# Mutating a nanobody against a Pseudomonas carrier domain

The target was a carrier domain-containing protein from Pseudomonas, and the sequence used may represent just one domain of it. The site was a mostly helical surface, with exposed hydrophobic side chains bordered by polar and charged ones.

Target sequence: MEDKVLKLIEEAMEADEGTLSKGQSLDWDSIAVLTFMSLANERLDKNLSANRLNACKSVDDVIGLVTES

Starting nanobody (VHH) sequence: QVQLVESGGGLVQTGDSLRLSCAASGRTEGAIFIGWFRQAPGKERELVAAILIRIGVAYYADFAKGRFTISRDNAKNMLYLRMSSLKPEDTAVYYCAAFFFEKTGRTTERYDYWGQGTQVTVSS

A model of the two together, with the target as the first chain:
């Protein structure tokens, strides 16, 4: 699950595969957040809160958010 | 190809309400989201509100929560932004935009369409 989420974050940010790591600080804009929400729904069957995603500060925070729901 | 045309901007006073409209032509059903952005002089363009097309859920920037409502009329291919309790800091050009997602090989690319913008000016 964690590697799948990381890959989706990279896709939403238009970063190349393998360029992000789990401990990394996350600096993404609203477009990337909305894109990630759509991808998580489509590929992982997850319905995530944009407010909680915007509060995430790292890749680990996003992984934690996806895996709790 | 999608074309987006905004309307409904104007000069209003603090506390007024205003409804912006966005007429879309072309195929918007494949969009990731469609929404409203704004840009004030000397500032970066910022998201106001969006509808995620697949999920049907609206997203609002913090400054818009409780004051702005985004809605979509699929039959008319229209997107609306109802703004209430307007403040001088809401003065900006407001843009309608639709975002699409395409996976090409090992990379994912977003592409987007934007309207020409409509000016909203809120006087004190």
């Amino acid at each position: 699950m964690e590697d799948k989420v990381l890959k989706l974050i990279e896709e939403a940010m238009e970063a190349d595969e393998g360029t992000l790591s789990k401990g990394q600080s996350l600096d993404w804009d609203s477009i990337a957040v909305l894109t990630f929400m759509s991808l998580a729904n489509e590929r992982l069957d997850k319905n995530l809160s944009a407010n909680r995603l915007n509060a995430c500060k790292s890749v680990d925070d996003v992984i934690g958010l996806v895996t709790e729901s | 190809q999608v074309q987006l045309v905004e309307s409904g901007g104007g000069l209003v006073q603090t506390g007024d309400s205003l409804r912006l409209s966005c007429a879309a032509s072309g195929r918007t059903e494949g969009a990731i989201f469609i929404g409203w952005f704004r840009q004030a002089p000397g500032k970066e363009r910022e998201l106001v509100a969006a509808i995620l097309i697949r999920i049907g859920v609206a997203y609002y920037a913090d400054f818009a929560k409780g004051r702005f409502t985004i809605s979509r009329d699929n039959a008319k291919n229209m997107l609306y932004l109802r703004m209430s309790s307007l403040k001088p800091e809401d003065t900006a050009v407001y843009y309608c935009a639709a975002f699409f997602f395409e996976k090409t090989g090992r990379t994912t690319e977003r592409y987007d369409y934007w309207g020409q913008g409509t000016q909203v000016t809120v006087s004190s």

All structures and binding outcomes here were computed predictions, not measurements. Residues are numbered sequentially along each chain, not by an antibody scheme.

In the starting model, binder Phe33, Phe37 and Phe99 gathered around target Ile31, while binder Phe33, Leu47, Leu52 and Tyr59 covered target Leu34. Polar links included a hydrogen bond from binder Arg54 to target Asn41 and a salt bridge from binder Arg110 to target Glu14. This nanobody was the first running best, and every mutation was made in the binder.

## 1. Leu52 and Phe99

This design put phenylalanine in place of Leu52 in CDR2 and leucine in place of Phe99 in CDR3. All told, it was predicted to bind more weakly. Leu52 had rested against target Leu34 and Met37, and Phe99 against target Ile31. Both replacements were hydrophobic, suggesting that shape mattered, but the complex could not be modelled reliably and neither mutation could be singled out. The starting design stayed.

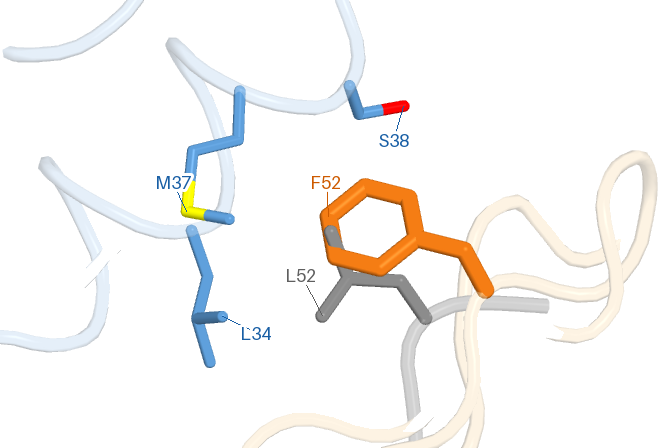
Phenylalanine in place of Leu52 near target Leu34, Met37 and Ser38, with the old side chain gray, the new one orange and target residues blue. The close-ups each come from a single predicted structure, whose polar contacts are dashed; the text counts only contacts that most of the models share.

## 2. Ile55

With valine in place of Ile55 in CDR2, the predicted interaction was essentially unaffected. Both side chains lay against target Asn41, so isoleucine's extra carbon apparently added little. The mutation was not kept.

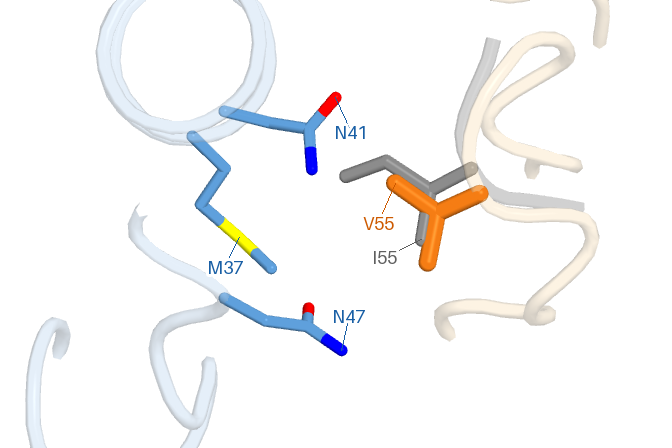
Valine in place of Ile55, beside target Met37, Asn41 and Asn47.

## 3. Phe99

Following the introduction of glutamine in place of Phe99, the modelled complex was less stable. No dependable binding geometry emerged, but a flexible polar amide was probably a poor substitute for a ring against the hydrophobic target Ile31. The starting design remained the running best.

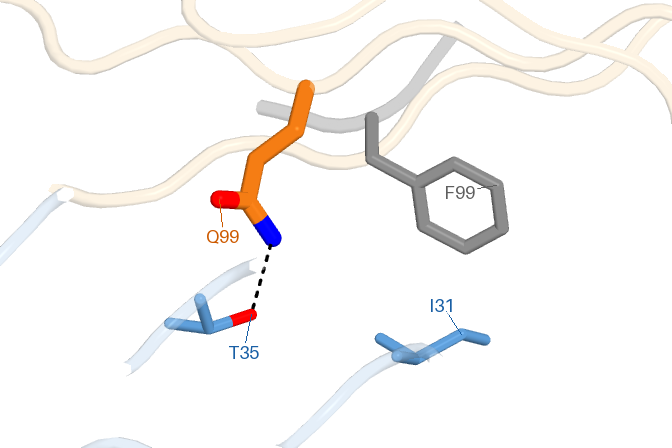
Glutamine in place of Phe99, with target Ile31 and Thr35.

## 4. Phe33 and Phe99

Swapping in serine in place of Phe33 in CDR1 and leucine in place of Phe99 left a weaker predicted binder. Both rings had touched target Ile31, and Phe33 had also reached target Leu34. Removing them plausibly stripped cover from that patch, although the variant's placement was too uncertain to show this. Neither mutation was retained.

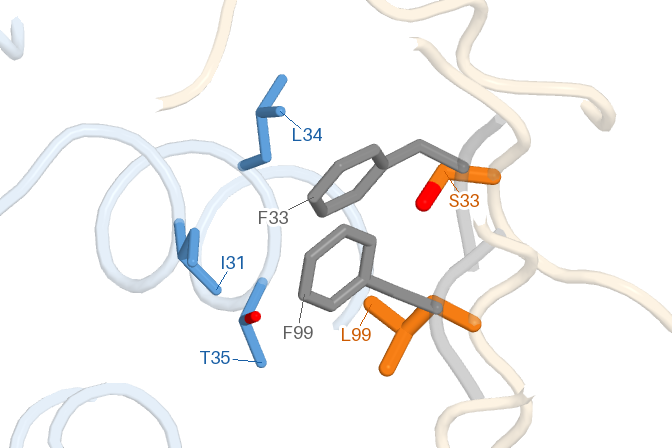
Serine in place of Phe33 and leucine in place of Phe99, near target Ile31, Leu34 and Thr35.

## 5. Ile55 and Glu109

What threonine in place of Ile55 and arginine in place of Glu109 did, basically, was boost predicted binding. Thr55 still sat against target Asn41, and CDR3 position 109 only grazed target Glu14 before and after. Elsewhere, binder Ala50 gained contact with target Leu34.

Threonine may have suited its polar neighbour, and reversing a negative charge near a glutamate may have eased repulsion, but the two effects were not separated. Both mutations entered the running best.

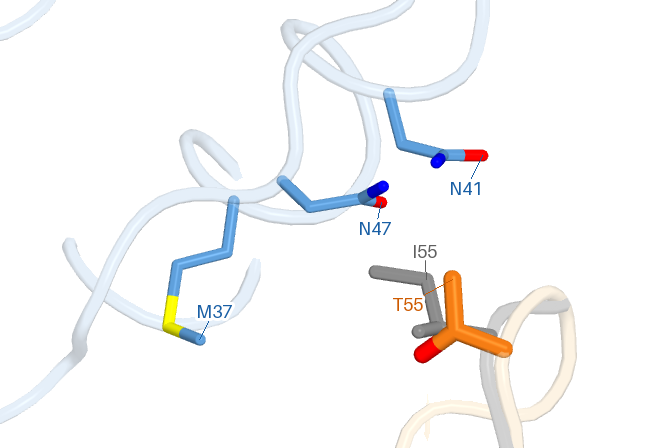
Threonine in place of Ile55, with target Met37, Asn41 and Asn47.

## 6. Leu52

All told, the variant with alanine in place of Leu52 was predicted to bind far more weakly. It could not be positioned on the target with confidence. A lone methyl group presumably could not fill the space that leucine had occupied against target Leu34 and Met37. Design 5 remained the running best.

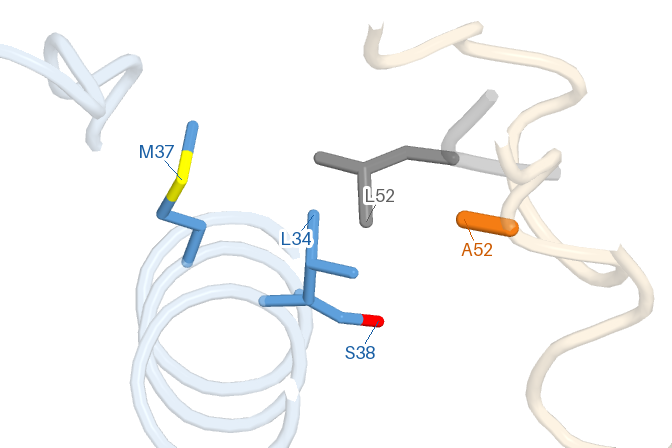
Alanine in place of Leu52, near target Leu34, Met37 and Ser38.

## 7. Ala50 and Arg54

With valine in place of Ala50 and methionine in place of Arg54, both in CDR2, the modelled interaction was strongly disfavoured. Val50 still met target Leu34. Arg54 had hydrogen-bonded to target Asn41 and lain against target Glu42, whereas methionine only brushed the asparagine.

Binder Ile32, Phe33 and Leu52 also lost contact with target Thr35, Ile31 and Leu34, respectively. The missing polar group, crowding by valine or both could have been responsible, and the pair was dropped.

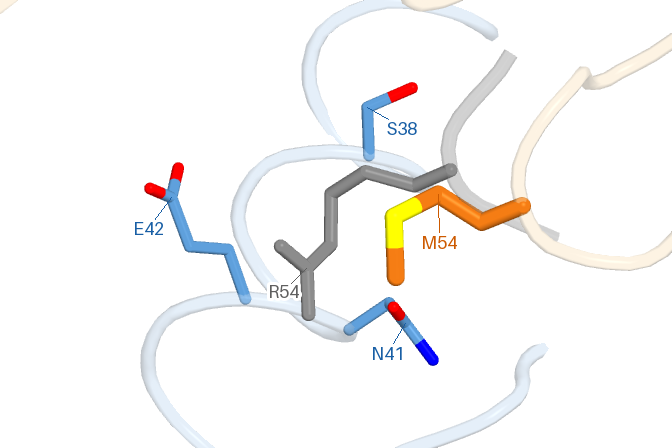
Methionine in place of Arg54, beside target Ser38, Asn41 and Glu42.

## 8. Ile32 and Arg106

Following mutation to serine in place of Ile32 in CDR1 and tyrosine in place of Arg106 in CDR3, the predicted complex was about equally stable. Ile32 had leaned on target Thr35, while serine only skimmed target Ser38. Position 106 made no lasting contact in either form.

Binder Leu52 and Phe101 lost some packing, perhaps offset as binder Tyr59 reached target Val33 and binder Thr108 hydrogen-bonded to target Glu11. The running best was unchanged.

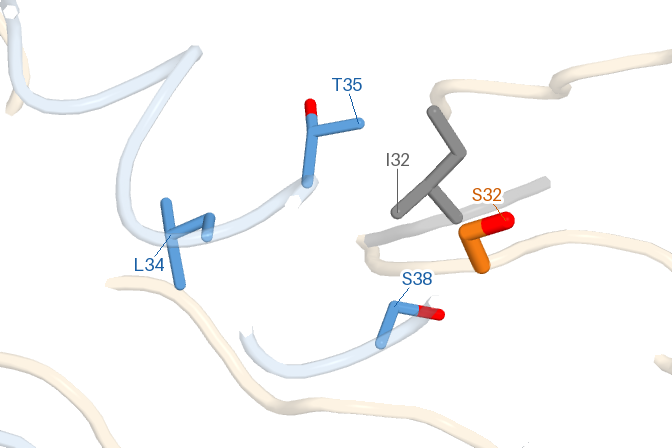
Serine in place of Ile32, with target Leu34, Thr35 and Ser38.

## 9. Thr55 and Tyr59

Putting asparagine in place of Thr55 and phenylalanine in place of Tyr59, both in CDR2, left a weaker predicted binder. Position 55 traded packing against target Asn41 for a hydrogen bond to target Asn47. Phe59 kept ring contacts with target Leu34 and Ala50 but, lacking a hydroxyl, lost the hydrogen bonds to target Ser30 and Asn54.

That loss was a plausible cause, although Asn55 and packing shifts elsewhere could also have contributed. Design 5 stayed.

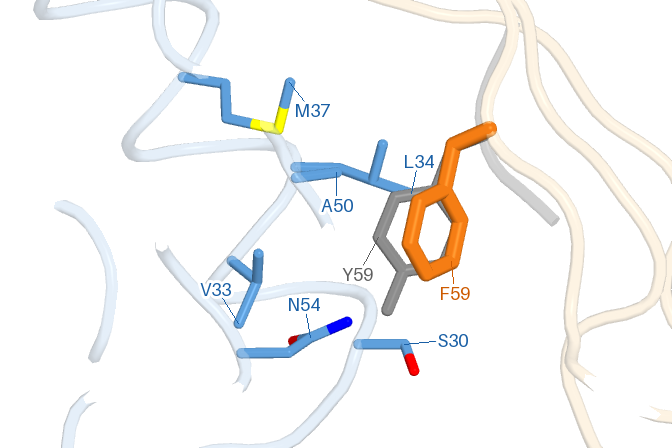
Phenylalanine in place of Tyr59, among target residues including Ser30, Leu34, Ala50 and Asn54.

## 10. Leu52

What tyrosine in place of Leu52 did was sharply reduce predicted binding. The ring lay against target Ser38 and Asn41 instead of Leu34 and Met37. Binder Ile32, Phe33 and Ala50 also came away from target Thr35, Ile31 and Leu34, respectively. Taken with the alanine result, this suggested a space fitted to a medium-sized hydrophobic side chain. Leucine was kept.

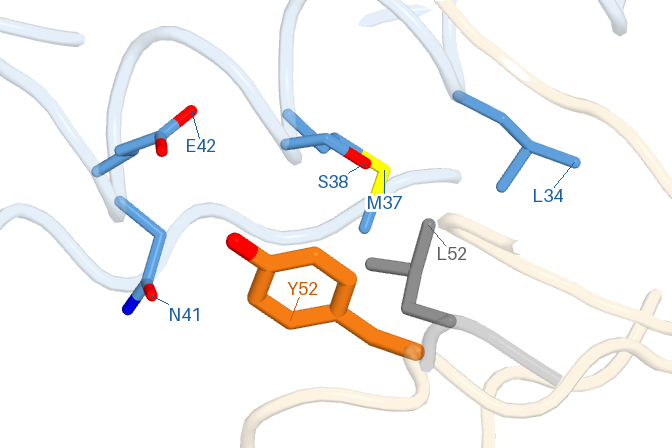
Tyrosine in place of Leu52, with target Leu34, Met37, Ser38, Asn41 and Glu42.

## 11. Thr55

All told, the design with tyrosine in place of Thr55 was predicted to bind about as well as the running best. Tyrosine kept the contact with target Asn41, reached target Met37 and Asn47, and hydrogen-bonded to the backbone of target Leu48.

Among other shifts, binder Arg54 exchanged its hydrogen bond to target Asn41 for a salt bridge with target Glu42, and binder Ala50 left target Leu34. Gains and losses may have cancelled, and Thr55 stayed.

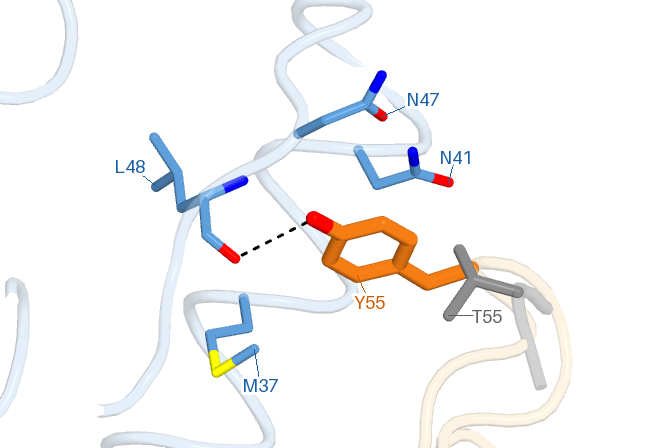
Tyrosine in place of Thr55, near target Met37, Asn41, Asn47 and Leu48.

## 12. Thr107 and Thr108

With arginine in place of Thr107 and leucine in place of Thr108, both in CDR3, the predicted interaction was strongly favoured. Thr107 had made no persistent contact, whereas arginine hydrogen-bonded to the backbone of target Ala15. Thr108 had grazed target Glu11, and leucine lightly touched target Leu39 and Arg43 as well. Binder Phe101 lost contact with target Glu11.

A long cationic side chain probably suited this acidic stretch, and leucine may have added nonpolar cover, but neither was tested alone. This design became the running best.

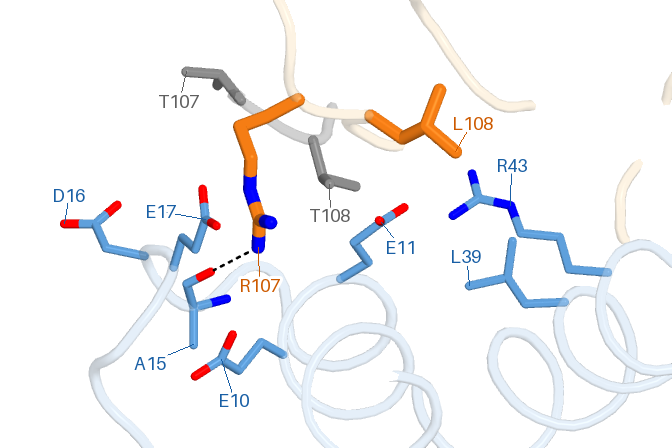
Arginine in place of Thr107 and leucine in place of Thr108, near target residues including Glu11, Ala15, Asp16, Leu39 and Arg43.

## 13. Ile32 and Ala50

Following the introduction of glutamine in place of Ile32 and serine in place of Ala50, the computed complex was far less stable. Position 32 gave up packing against target Thr35 for a hydrogen bond to target Ser38, while Ser50 still touched target Leu34.

Binder Phe33, Leu52 and Thr55 lost their contacts with target Ile31, Leu34 and Asn41, respectively, and new packing by binder Phe33 and Phe101 did not compensate. Added polarity may have unsettled the hydrophobic centre. Both mutations were discarded.

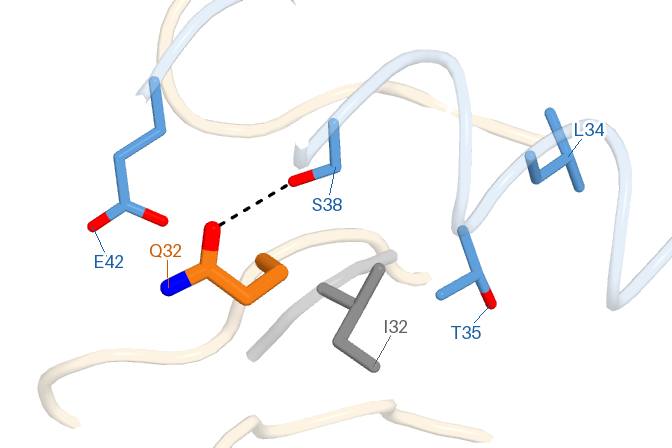
Glutamine in place of Ile32, with target Leu34, Thr35, Ser38 and Glu42.

## 14. Arg54 and Phe99

Swapping in asparagine in place of Arg54 and serine in place of Phe99 left a much weaker predicted binder. The new asparagine hydrogen-bonded to target Ser38 and Asn41 but no longer reached target Glu42. Ser99 lost hold of target Ile31, and binder Tyr59 parted from target Ser30. New hydrogen bonds apparently could not repay the lost packing and charge, though each mutation's share was unknown. Design 12 stayed.

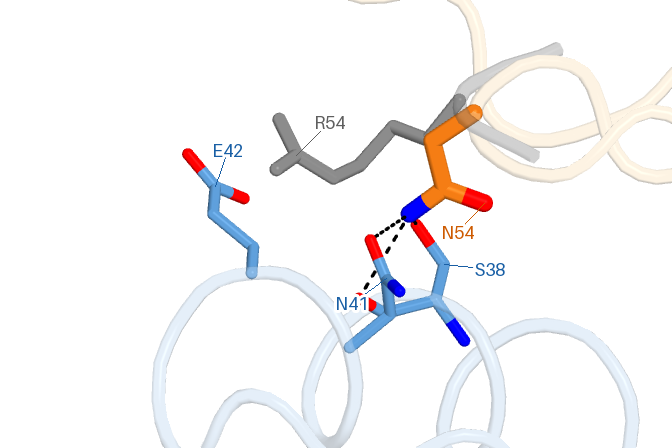
Asparagine in place of Arg54, beside target Ser38, Asn41 and Glu42.

## 15. Arg110

The basic effect of asparagine in place of Arg110 in CDR3 was to reduce predicted binding. Arginine had formed a salt bridge with target Glu14, hydrogen-bonded to target Thr35 and the backbone of target Ala12, and lain along target Glu14, Ile31 and Thr35. Asparagine kept only the bond from its own backbone to target Glu14. Both length and charge seemed to matter, and arginine was retained.

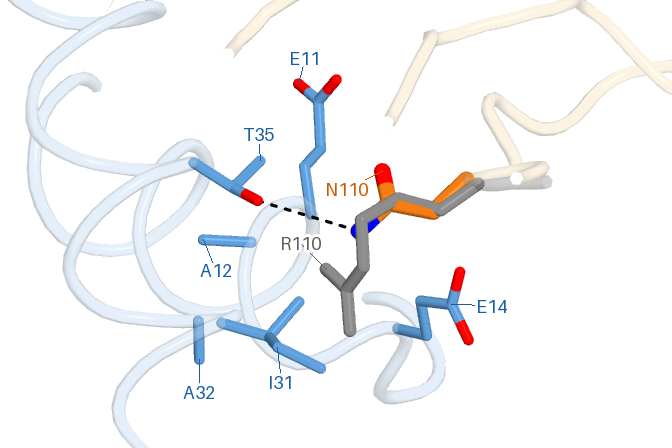
Asparagine in place of Arg110, near target residues including Ala12, Glu14, Ile31 and Thr35.

## 16. Tyr59 and Arg110

All told, the variant with alanine in place of Tyr59 and serine in place of Arg110 was predicted to bind far more weakly. Ala59 lost the hydrogen bonds to target Ser30 and Asn54 and scarcely reached target Leu34 and Ala50. Ser110 hydrogen-bonded to target Glu14 but lacked arginine's salt bridge and packing. Trimming two well-connected side chains at once probably explained the size of the drop. The running best stood.

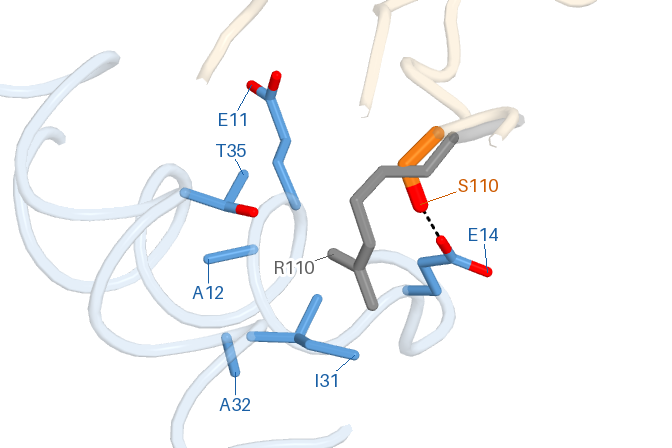
Serine in place of Arg110, with target residues including Ala12, Glu14, Ile31 and Thr35.

## 17. Phe99

With tyrosine in place of Phe99, the modelled interaction was favoured. Tyrosine sat against target Ile31 as phenylalanine had, preserving the aromatic ring that leucine, glutamine and serine lacked. The contacts did not explain the gain: the hydroxyl had no evident target partner, and binder Tyr59 lost its hydrogen bond to target Ser30. Tyr99 joined the running best.

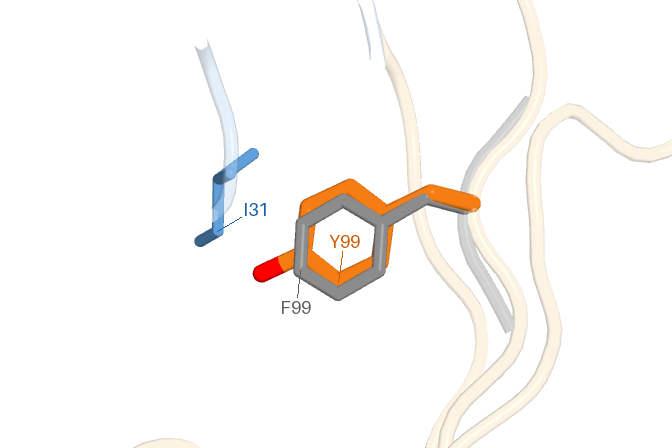
Tyrosine in place of Phe99, beside target Ile31.

## 18. Glu29

Following mutation to serine in place of Glu29 in CDR1, the predicted complex was about as stable as before. Neither side chain engaged the target consistently, which probably explained why removing the charge mattered so little. Design 17 remained the running best.

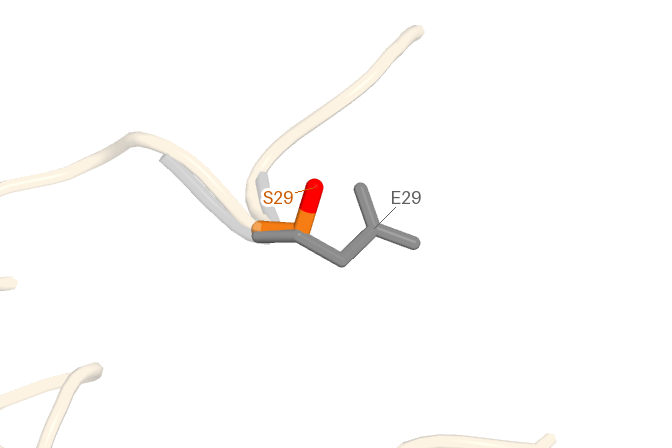
Serine in place of Glu29, with no target residue close enough to be drawn.

## 19. Arg106

Swapping in serine in place of Arg106 left a roughly equal predicted binder. Neither residue held a contact with the target. Binder Tyr59 regained its hydrogen bond to target Ser30 without apparent benefit, suggesting that this particular bond counted for little. The mutation was not carried forward.

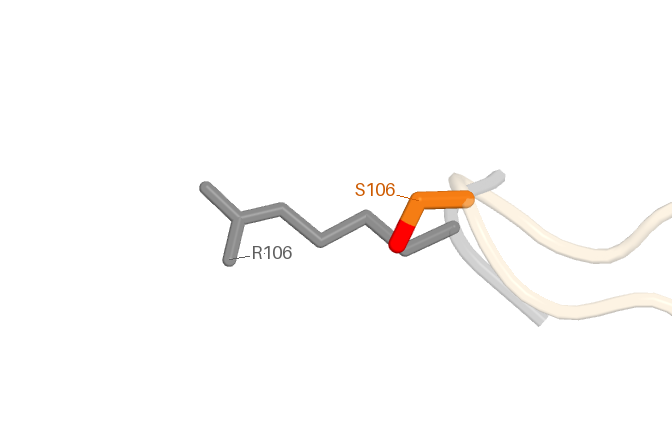
Serine in place of Arg106, with no target residue near enough to show.

## The final design and what the target favoured

Design 17 was the overall best, with a confidently modelled interface and far better predicted binding than the start. It carried threonine in place of Ile55, tyrosine in place of Phe99, arginine in place of Thr107, leucine in place of Thr108 and arginine in place of Glu109.

Final sequence: QVQLVESGGGLVQTGDSLRLSCAASGRTEGAIFIGWFRQAPGKERELVAAILIRTGVAYYADFAKGRFTISRDNAKNMLYLRMSSLKPEDTAVYYCAAYFFEKTGRRLRRYDYWGQGTQVTVSS

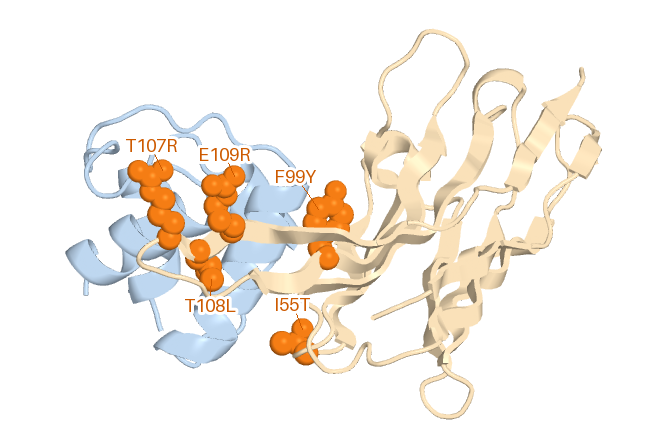
The whole final complex, with the target pale blue, the binder pale orange and the side chains that differ from the start as orange spheres.

The predictions favoured closely fitted hydrophobic cover over target Ile31, Leu34 and Met37. Binder Phe33, Phe37 and Tyr99 supplied aromatic rings around target Ile31, with tyrosine the best residue tried at position 99. Binder Leu52 spanned target Leu34 and Met37, and both alanine and tyrosine fared far worse there. Binder Ala50 and Tyr59 completed this cover and looked worth keeping, although they were only mutated alongside other positions.

Around that centre, the predictions favoured long, positively charged side chains facing the target's acidic residues. In the final model, binder Arg110 formed a salt bridge with target Glu14, binder Arg107 formed one with target Asp16, and binder Arg54 met target Asn41 and Glu42. Of these, only Arg110 was tested alone. Arg107 arrived with binder Leu108, which ended up against target Glu11 and Leu39. Binder positions 29 and 106 tolerated change, and position 55 accepted side chains of quite different sizes.

The predictions disfavoured resizing binder Leu52, removing the ring at position 99 and shortening Arg110. Designs that gained hydrogen bonds while giving up packing on target Ile31 also fared poorly, so a new polar contact was no sign of improvement unless the hydrophobic centre held.